The target is a transcriptional regulator with an XRE-family HTH domain, from Streptosporangium.

Target sequence: MRDITRARQQMGARLKELRLDAKMTGRQLAARYGWQASKVSKLENGRQTPSADDIRSWCDAVQDYSG

Starting binder: MSEEEEEEEAQRLLEEAKRYIARKMKEAGVSPRFYSLVDSFLTLAKNLHIAAHGYGGIEEAMRRIVEAAEEIVEVLARKAR

Predicted starting complex, target first:
């Protein structure tokens, strides 16, 4: 239980760092995939578990959006 | 088999997965800024399996988790060239 909470929060922190490094807002990222704006926030603060598809989409976005 | 021994084996499998995936990322030229994300995915997925199923099927679960990580690495490698 505590291991999942910590791991989910660590994952969210990594996702947020990548988005910020790409200079992308959460709204821009959500709009790219038709996600609700709250999904980005929940993933980043560890309140939602990202699927493998979510992670692939995130990686694709942060590589495309910023050089 | 004690729970302690099962956790030690699960940790061993996780570390092997991390080493394998780290090698794949290096070979593919993936930017180091993505390494901790992929490591965090492996750790989270292992912990989620154990929470849902215990240690049963952990070897097969880790194979599936590694396959998912390889797909993430493929996305990261696509832009590395």
């Amino acid at each position: 239980m505590r291991d999942i909470t910590r791991a989910r929060q660590q994952m969210g922190a990594r996702l947020k760092e990548l988005r910020l490094d790409a200079k992308m807002t959460g709204r821009q990222l959500a709009a790219r995939y038709g996600w609700q704006a709250s999904k980005v926030s929940k993933l980043e603060n560890g309140r939602q578990t990202p699927s493998a598809d979510d992670i692939r989409s995130w990686c694709d976005a942060v590589q495309d959006y910023s050089g | 088999m004690s729970e302690e021994e099962e956790e030690e084996e699960a940790q061993r499998l996780l570390e092997e997965a991390k080493r394998y995936i780290a090698r794949k990322m290096k070979e593919a030229g993936v930017s180091p800024r993505f390494y901790s994300l992929v490591d965090s995915f492996l750790t989270l997925a292992k912990n989620l399996h154990i929470a849902a199923h215990g240690y049963g099927g952990i070897e097969e679960a880790m194979r599936r988790i590694v396959e998912a990580a390889e797909e993430i690495v493929e996305v990261l490698a696509r832009k590395a060239r």

Every structure and outcome here is computed rather than measured, with each effect drawn from comparing predicted interfaces.

## Design 1: S40P and E71R

The binder's Ser40 rests against the target's Met11, and its Glu71 forms a salt bridge with the target's Arg56. Is it true that S40P with E71R is predicted to bind more poorly than the starting design, our first incumbent?

Result: Yes, it is. Pro40 touches the target's Gln10 and Met11, while Arg71 puts a positive charge beside Arg56. Charge repulsion or a proline straining the helix could each be responsible.

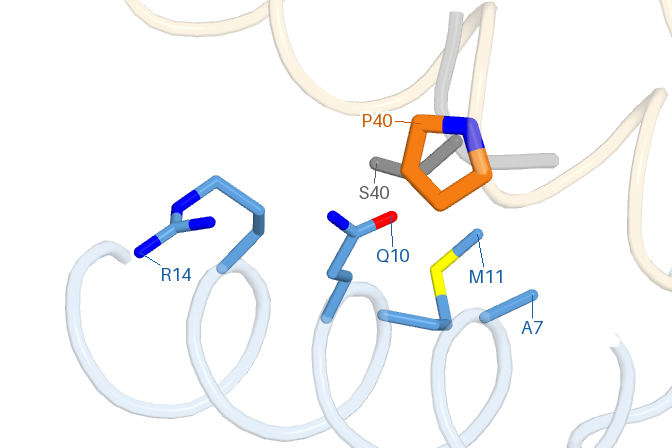
S40P near the target's Ala7, Gln10, Met11 and Arg14, with the old side chain gray, the new one orange and target residues blue. Only one of the repeated predictions is pictured each time, with dashes for its possible hydrogen bonds; the discussion ignores those that don't recur across predictions.

## Design 2: R33I and F41Y

The binder's Arg33 grazes the target's Leu18, Asp21 and Val62, while Phe41 sits against the target's Met11 and Ile55. How does R33I with F41Y stack up against the incumbent?

Result: Roughly level in predicted binding, so the incumbent stays. Ile33 settles against Leu18, and Tyr41 keeps the old contacts, probably because it retains the aromatic ring.

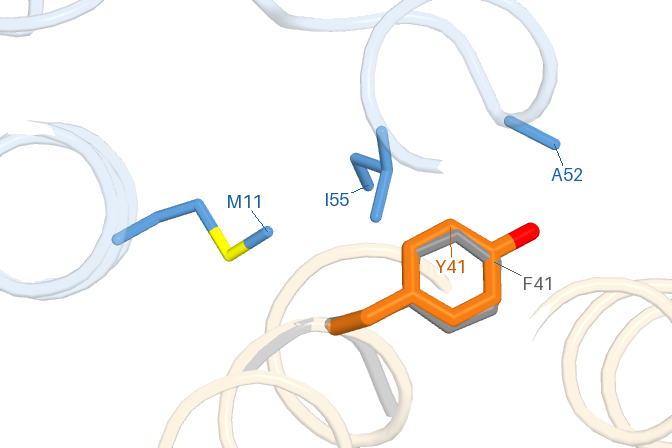
F41Y with the target's Met11, Ala52 and Ile55.

## Design 3: N47H and E71G

The binder's Asn47 only brushes the target's Asp3, Ile4 and Ala7, and Glu71 pairs with the target's Arg56. Should N47H with E71G count as a predicted gain in binding?

Result: Yes, and both mutations carry forward in a new incumbent. His47 lies against Asp3, while Gly71 gives up the salt bridge and the binder's Ile72 loses touch with Arg56. The histidine may fit this edge better, though neither mutation is tested alone. The salt bridge appears dispensable.

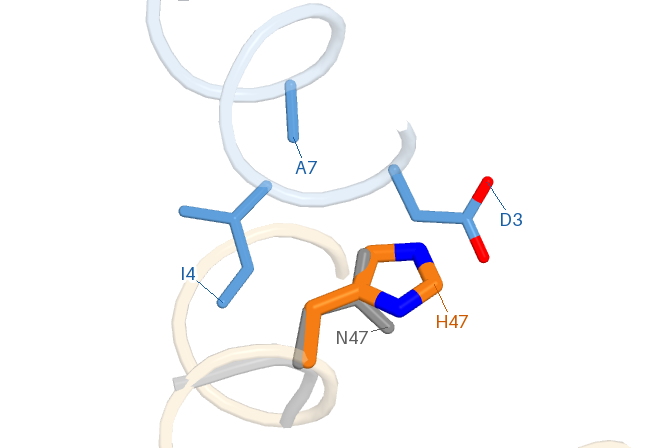
N47H with the target's Asp3, Ile4 and Ala7.

## Design 4: F41Y and I72E

The binder's Phe41 and Ile72 both touch the target's Ile55, with Phe41 also reaching Met11. Might F41Y with I72E be expected to bind more poorly?

Result: Yes, poorer binding is expected. Tyr41 keeps its partners, but Glu72 trades Ile55 for a salt bridge with the target's Arg56. The binder's Val75 also loses the target's Cys59, Asp60 and Gln63. Since design 2 tolerates Tyr41, the likelier cause is a charge replacing hydrophobic packing at 72.

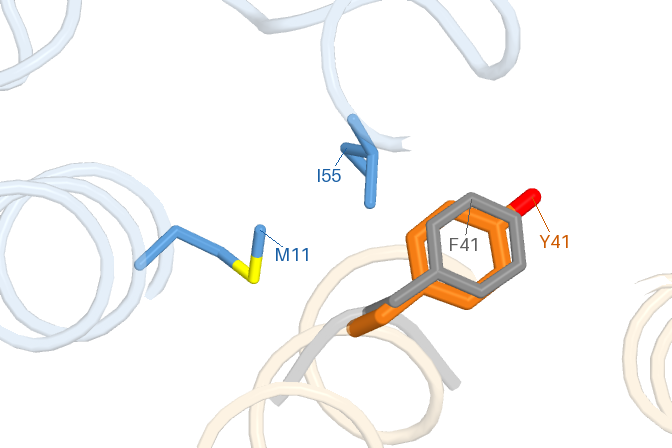
F41Y with the target's Met11 and Ile55.

## Design 5: R33H and F34T

The binder's Phe34 covers the target's Leu18, Val62 and Gln63, beside the loosely engaged Arg33. Would a colleague be right to predict weaker binding for R33H with F34T?

Result: Yes, the prediction agrees. His33 finds no lasting partner, and Thr34 scarcely reaches Leu18. Losing the large ring probably leaves this mostly hydrophobic patch uncovered.

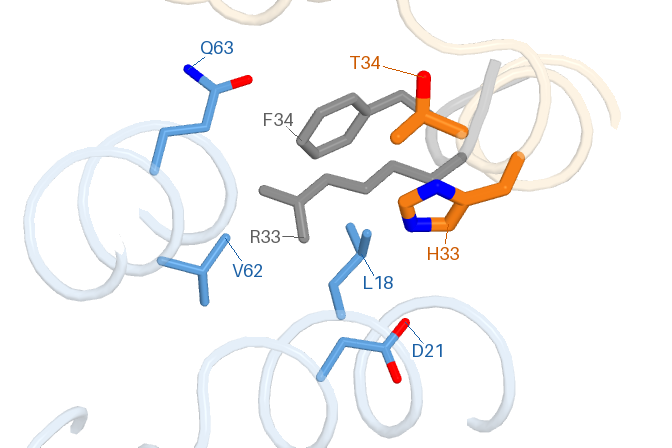
F34T and R33H with the target's Leu18, Asp21, Val62 and Gln63.

## Design 6: R33K and L76P

The binder's Arg33 still skims the target's Leu18, Asp21 and Val62, and Leu76 contacts the target's Cys59. How does R33K with L76P compare with the incumbent?

Result: Ahead in predicted binding, making it the new incumbent with both mutations kept. Lys33 lies along Leu18 and forms a salt bridge with Asp21. Pro76 hardly touches the target, but the binder's Phe34 now reaches Cys59 and its Leu37 reaches the target's Ile55. The charge pair, closer packing or both may explain the gain.

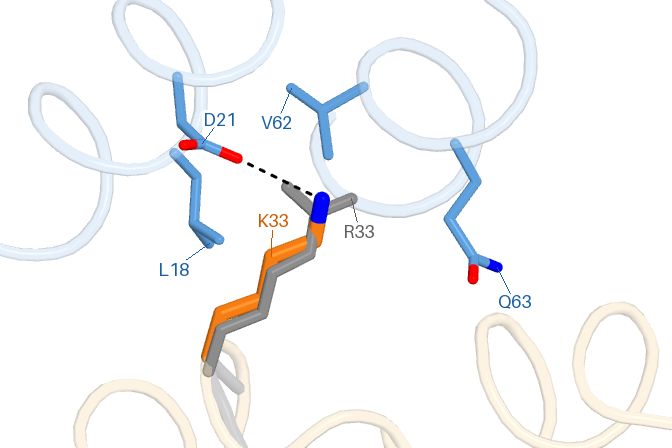
R33K with the target's Leu18, Asp21, Val62 and Gln63.

## Design 7: K33R and L37K

The binder's Lys33 engages the target's Leu18 and Asp21, while Leu37 nestles among the target's Met11, Arg14, Leu15, Leu18 and Ile55. Is K33R with L37K a predicted gain-of-binding variant?

Result: No, it loses heavily, and the model cannot place the binder reliably. Earlier designs accommodate Arg33, so suspicion falls on Lys37, which would push a charge into a greasy patch beside the positive Arg14.

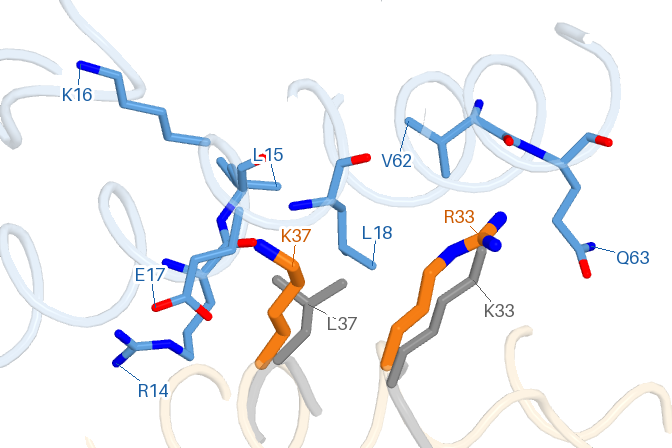
L37K and K33R laid onto the earlier design's pose, with target residues including Arg14, Leu15 and Leu18.

## Design 8: F41L and A51L

The binder's Phe41 meets the target's Met11 and Ile55, and Ala51 just brushes the target's Ile4. Should we expect poorer binding from F41L with A51L?

Result: Yes, much poorer. Leu41 keeps both partners and Leu51 reaches Ile4, though the binder's Leu37 loses Ile55. These contacts do little to explain so large a drop, but leucine may fill the space less well than a ring.

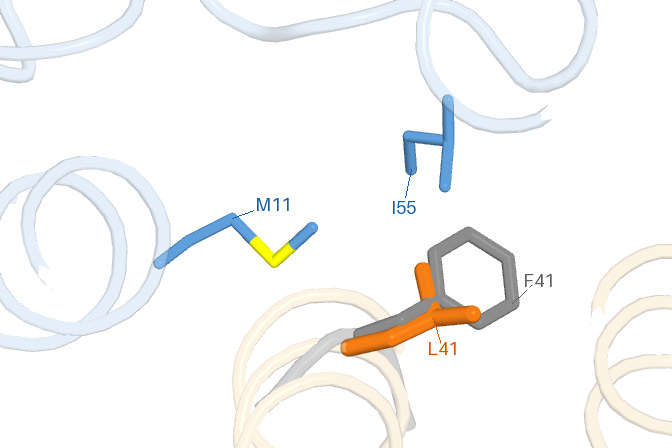
F41L with the target's Met11 and Ile55.

## Design 9: L37V and L48Q

The binder's Leu37 occupies the patch around the target's Met11 and Leu18, and Leu48 touches the target's Ile4. Is it true that L37V with L48Q weakens predicted binding?

Result: No, it is comparable, and the incumbent stays. Val37 keeps all its partners except Ile55. Gln48 holds Ile4 and hydrogen-bonds to the target's Thr49. A smaller hydrophobic residue seems adequate at 37.

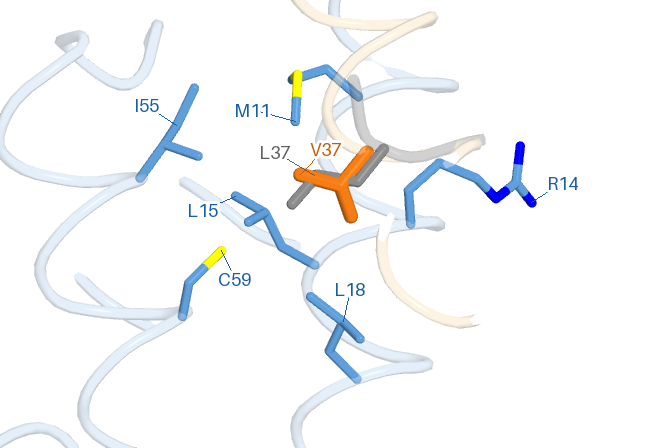
L37V with the target's Met11, Arg14, Leu15, Leu18, Ile55 and Cys59.

## Design 10: K33M and L37N

The binder's Lys33 pairs with the target's Asp21, and Leu37 sits in the target's hydrophobic patch. Where does K33M with L37N stand against the incumbent?

Result: Far behind in the prediction, with no dependable binding arrangement. Methionine cannot form the salt bridge, and asparagine's amide would probably lack hydrogen-bond partners among the nonpolar side chains.

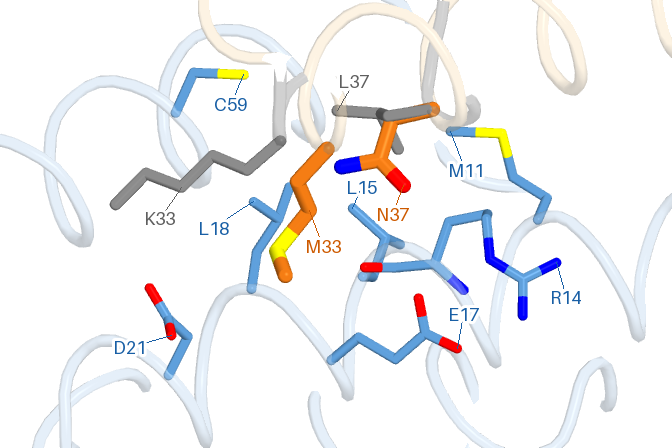
L37N and K33M laid onto the earlier design's pose, with target residues including Met11, Leu15, Leu18 and Asp21.

## Design 11: L44M and I72A

The binder's Leu44 lies against the target's Ala7, Arg8 and Met11, and Ile72 against the target's Ile55. Does L44M with I72A gain predicted binding?

Result: No, it loses a great deal. Met44 leaves Arg8 and reaches the target's Thr49 and Pro50. Ala72 touches Ile55 and Arg56, but may be too small to support the interface. The binder's Lys33 also loses its salt bridge.

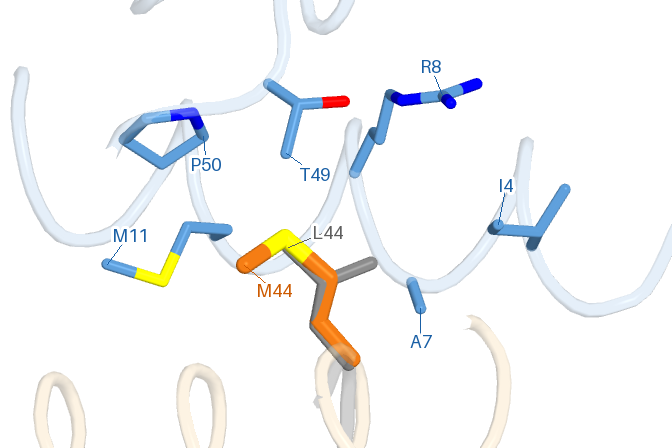
L44M with the target's Ile4, Ala7, Arg8, Met11, Thr49 and Pro50.

## Design 12: K33L and F41V

The binder's Lys33 contacts the target's Leu18 and Asp21, and Phe41 the target's Met11 and Ile55. Might K33L with F41V be expected to bind less well?

Result: Yes, far weaker binding is expected. Leu33 touches Asp21 without a charge to pair with it. Val41 keeps its partners, but the binder's Leu37 slips off both Met11 and Ile55. The lost salt bridge and the lost bulk may both contribute.

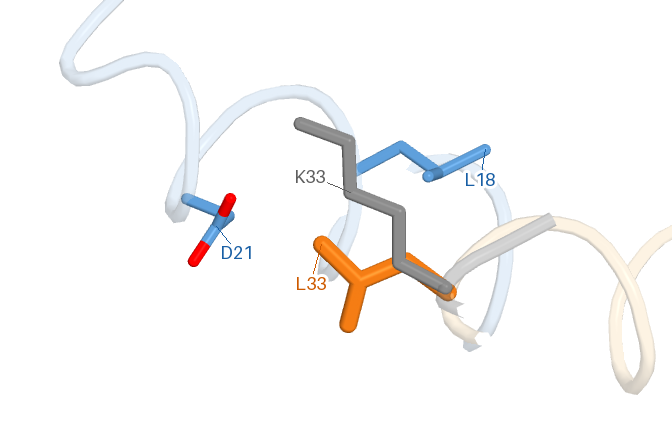
K33L with the target's Leu18 and Asp21.

## Design 13: S40Y and L48Q

The binder's Ser40 sits against the target's Met11, and Leu48 against the target's Ile4. Would a colleague be right that S40Y with L48Q lowers predicted binding?

Result: Yes, and by a wide margin. Tyr40 spreads over the target's Ala7, Gln10 and Met11, while Gln48 loses Ile4. The binder's Phe41 leaves Met11, Leu37 leaves the target's Leu18, and Lys33's salt bridge breaks. Design 9 tolerates Gln48, so the bulky tyrosine probably displaces its neighbors.

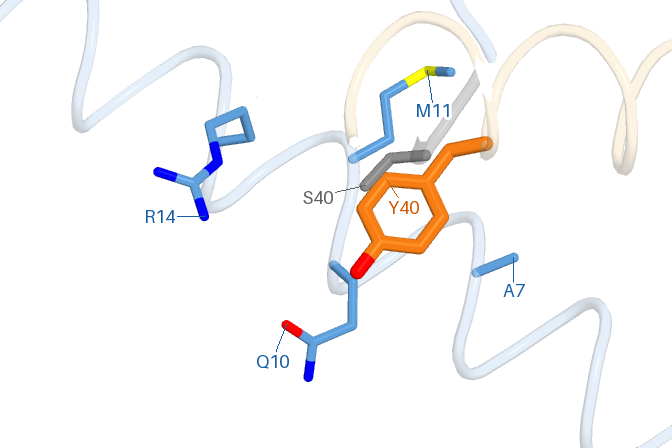
S40Y with the target's Ala7, Gln10, Met11 and Arg14.

## Design 14: L37V and L44M

The binder's Leu37 and Leu44 flank the target's Met11, with Leu44 also touching Ala7 and Arg8. How does L37V with L44M stack up?

Result: About even in predicted binding, leaving the incumbent in place. Val37 loses the target's Leu15 and Ile55, while Met44 keeps the old contacts and adds the target's Thr49 and Pro50. Methionine seems acceptable here, which points toward I72A as the problem in design 11.

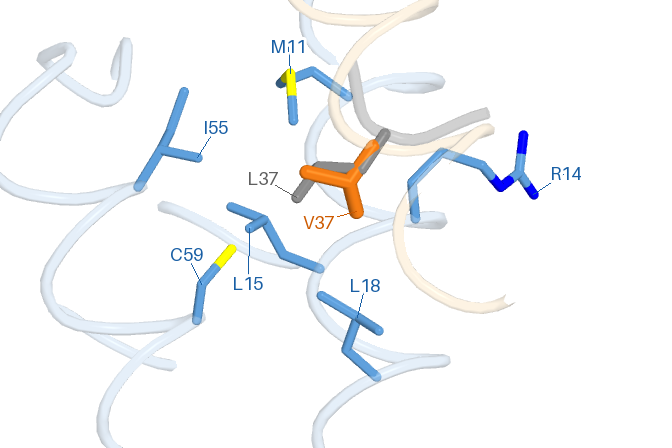
L37V with the target's Met11, Arg14, Leu15, Leu18, Ile55 and Cys59.

## Design 15: F41I and R78Y

The binder's Phe41 spans the target's Met11 and Ile55, while Arg78 has no stable target contact in the incumbent. Should F41I with R78Y count as a predicted gain?

Result: No, it loses binding. Ile41 holds only Ile55, the binder's Leu37 loses both Met11 and Ile55, and Lys33's salt bridge goes. Tyr78 finds no steady partner, so the missing ring at 41 is the likelier cause.

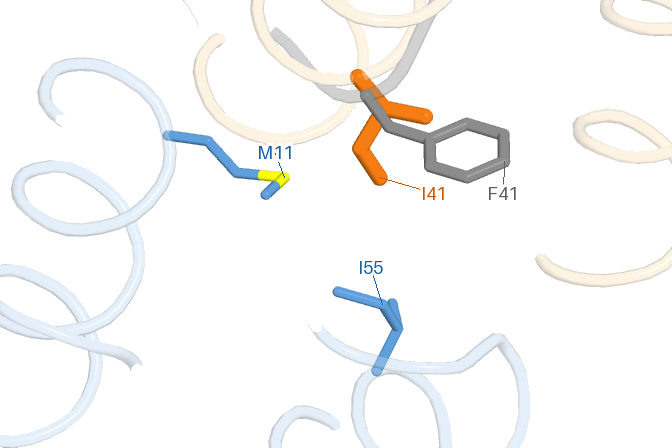
F41I with the target's Met11 and Ile55.

## Design 16: S40D and V75I

The binder's Ser40 touches the target's Met11. Its Val75 rests on the target's Arg56, Cys59 and Asp60, with a backbone hydrogen bond to Gln63. Is poorer binding expected from S40D with V75I?

Result: Yes, much poorer. Asp40 leaves Met11 for a hydrogen bond with the target's Gln10 and a salt bridge with Arg14. Ile75 retains only Arg56, and the binder's Lys33 loses its salt bridge. The new polar contacts apparently cannot repay these losses.

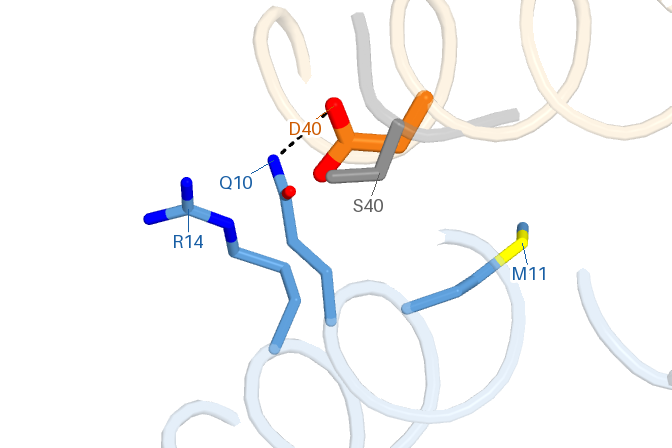
S40D with the target's Gln10, Met11 and Arg14.

## Design 17: S36A and K79R

The binder's Ser36 grazes the target's Arg14, while Lys79 touches the target's Gln63 and forms a salt bridge with Asp64. Is it true that S36A with K79R is predicted to bind more weakly?

Result: No, the two are comparable, and the incumbent remains. Ala36 rests against Arg14, and Arg79 preserves lysine's interactions, suggesting that either positive side chain serves.

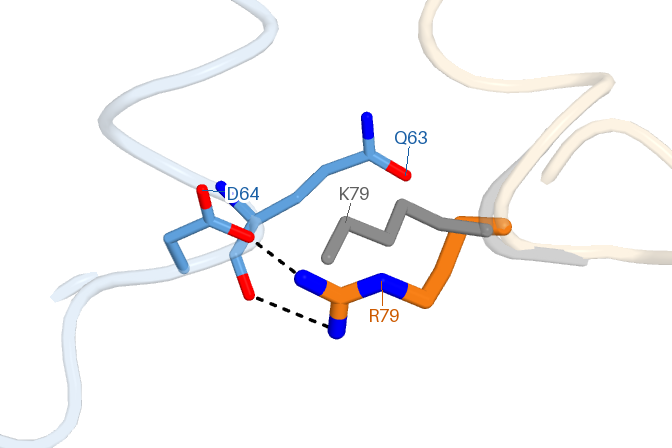
K79R with the target's Gln63 and Asp64.

## Design 18: L44Q and V75I

The binder's Leu44 contacts the target's Ala7, Arg8 and Met11, and Val75 the target's Arg56, Cys59, Asp60 and Gln63. How does L44Q with V75I compare with the incumbent?

Result: Far behind in predicted binding. Gln44 loses Arg8 and brings a polar group to nonpolar neighbors. Ile75 again loses Cys59 and the hydrogen bond to Gln63, hinting that even one extra carbon fits poorly, though V75I is never tested alone.

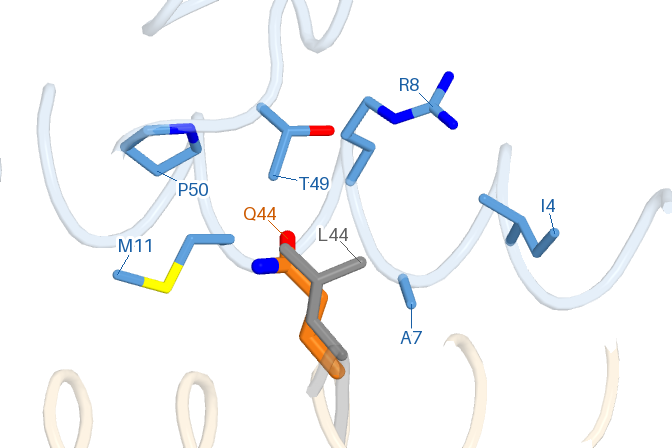
L44Q with the target's Ile4, Ala7, Arg8, Met11, Thr49 and Pro50.

## What this target wants

The best overall is design 6, which carries R33K, N47H, E71G and L76P. Its interface is confidently modelled, and it is predicted to bind far better than the starting design.

Final binder: MSEEEEEEEAQRLLEEAKRYIARKMKEAGVSPKFYSLVDSFLTLAKHLHIAAHGYGGIEEAMRRIVEAAEGIVEVPARKAR

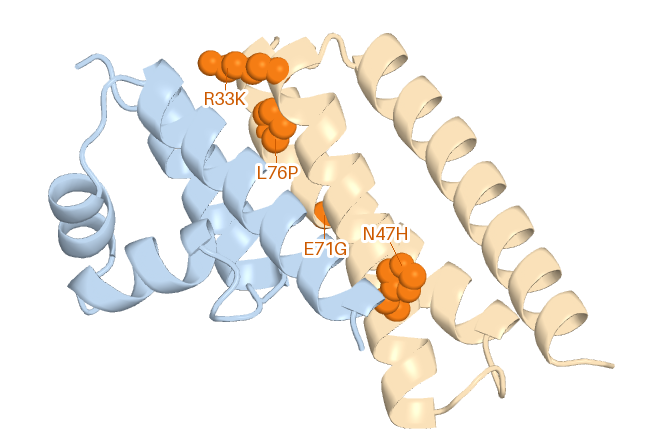
The final complex, with the target pale blue, the binder pale orange and the side chains that differ from the start as orange spheres.

The predictions favor a hydrophobic face on the binder's second helix, covering the target's Met11, Leu15, Leu18 and Ile55. That means phenylalanine at 34, leucine or valine at 37, an aromatic ring at 41, and leucine or methionine at 44, with a small serine at 40. On the third helix, they favor Ile72 against the target's Ile55 and Val75 against its Cys59.

At the edges, the predictions favor binder Lys33 beside the target's Asp21, His47 beside its Asp3, and lysine or arginine at 79 beside its Asp64. Gly71 and Pro76 belong to the best design, but their own contributions are unknown.

Because the mutations come in pairs, the cautions are inferences too. The predictions argue against polar or charged residues at binder positions 34, 37, 44 and 72, losing the ring at 41, shrinking 72, enlarging 75, and proline, tyrosine or aspartate at 40. Against this target, a new salt bridge does not appear to make up for lost hydrophobic packing.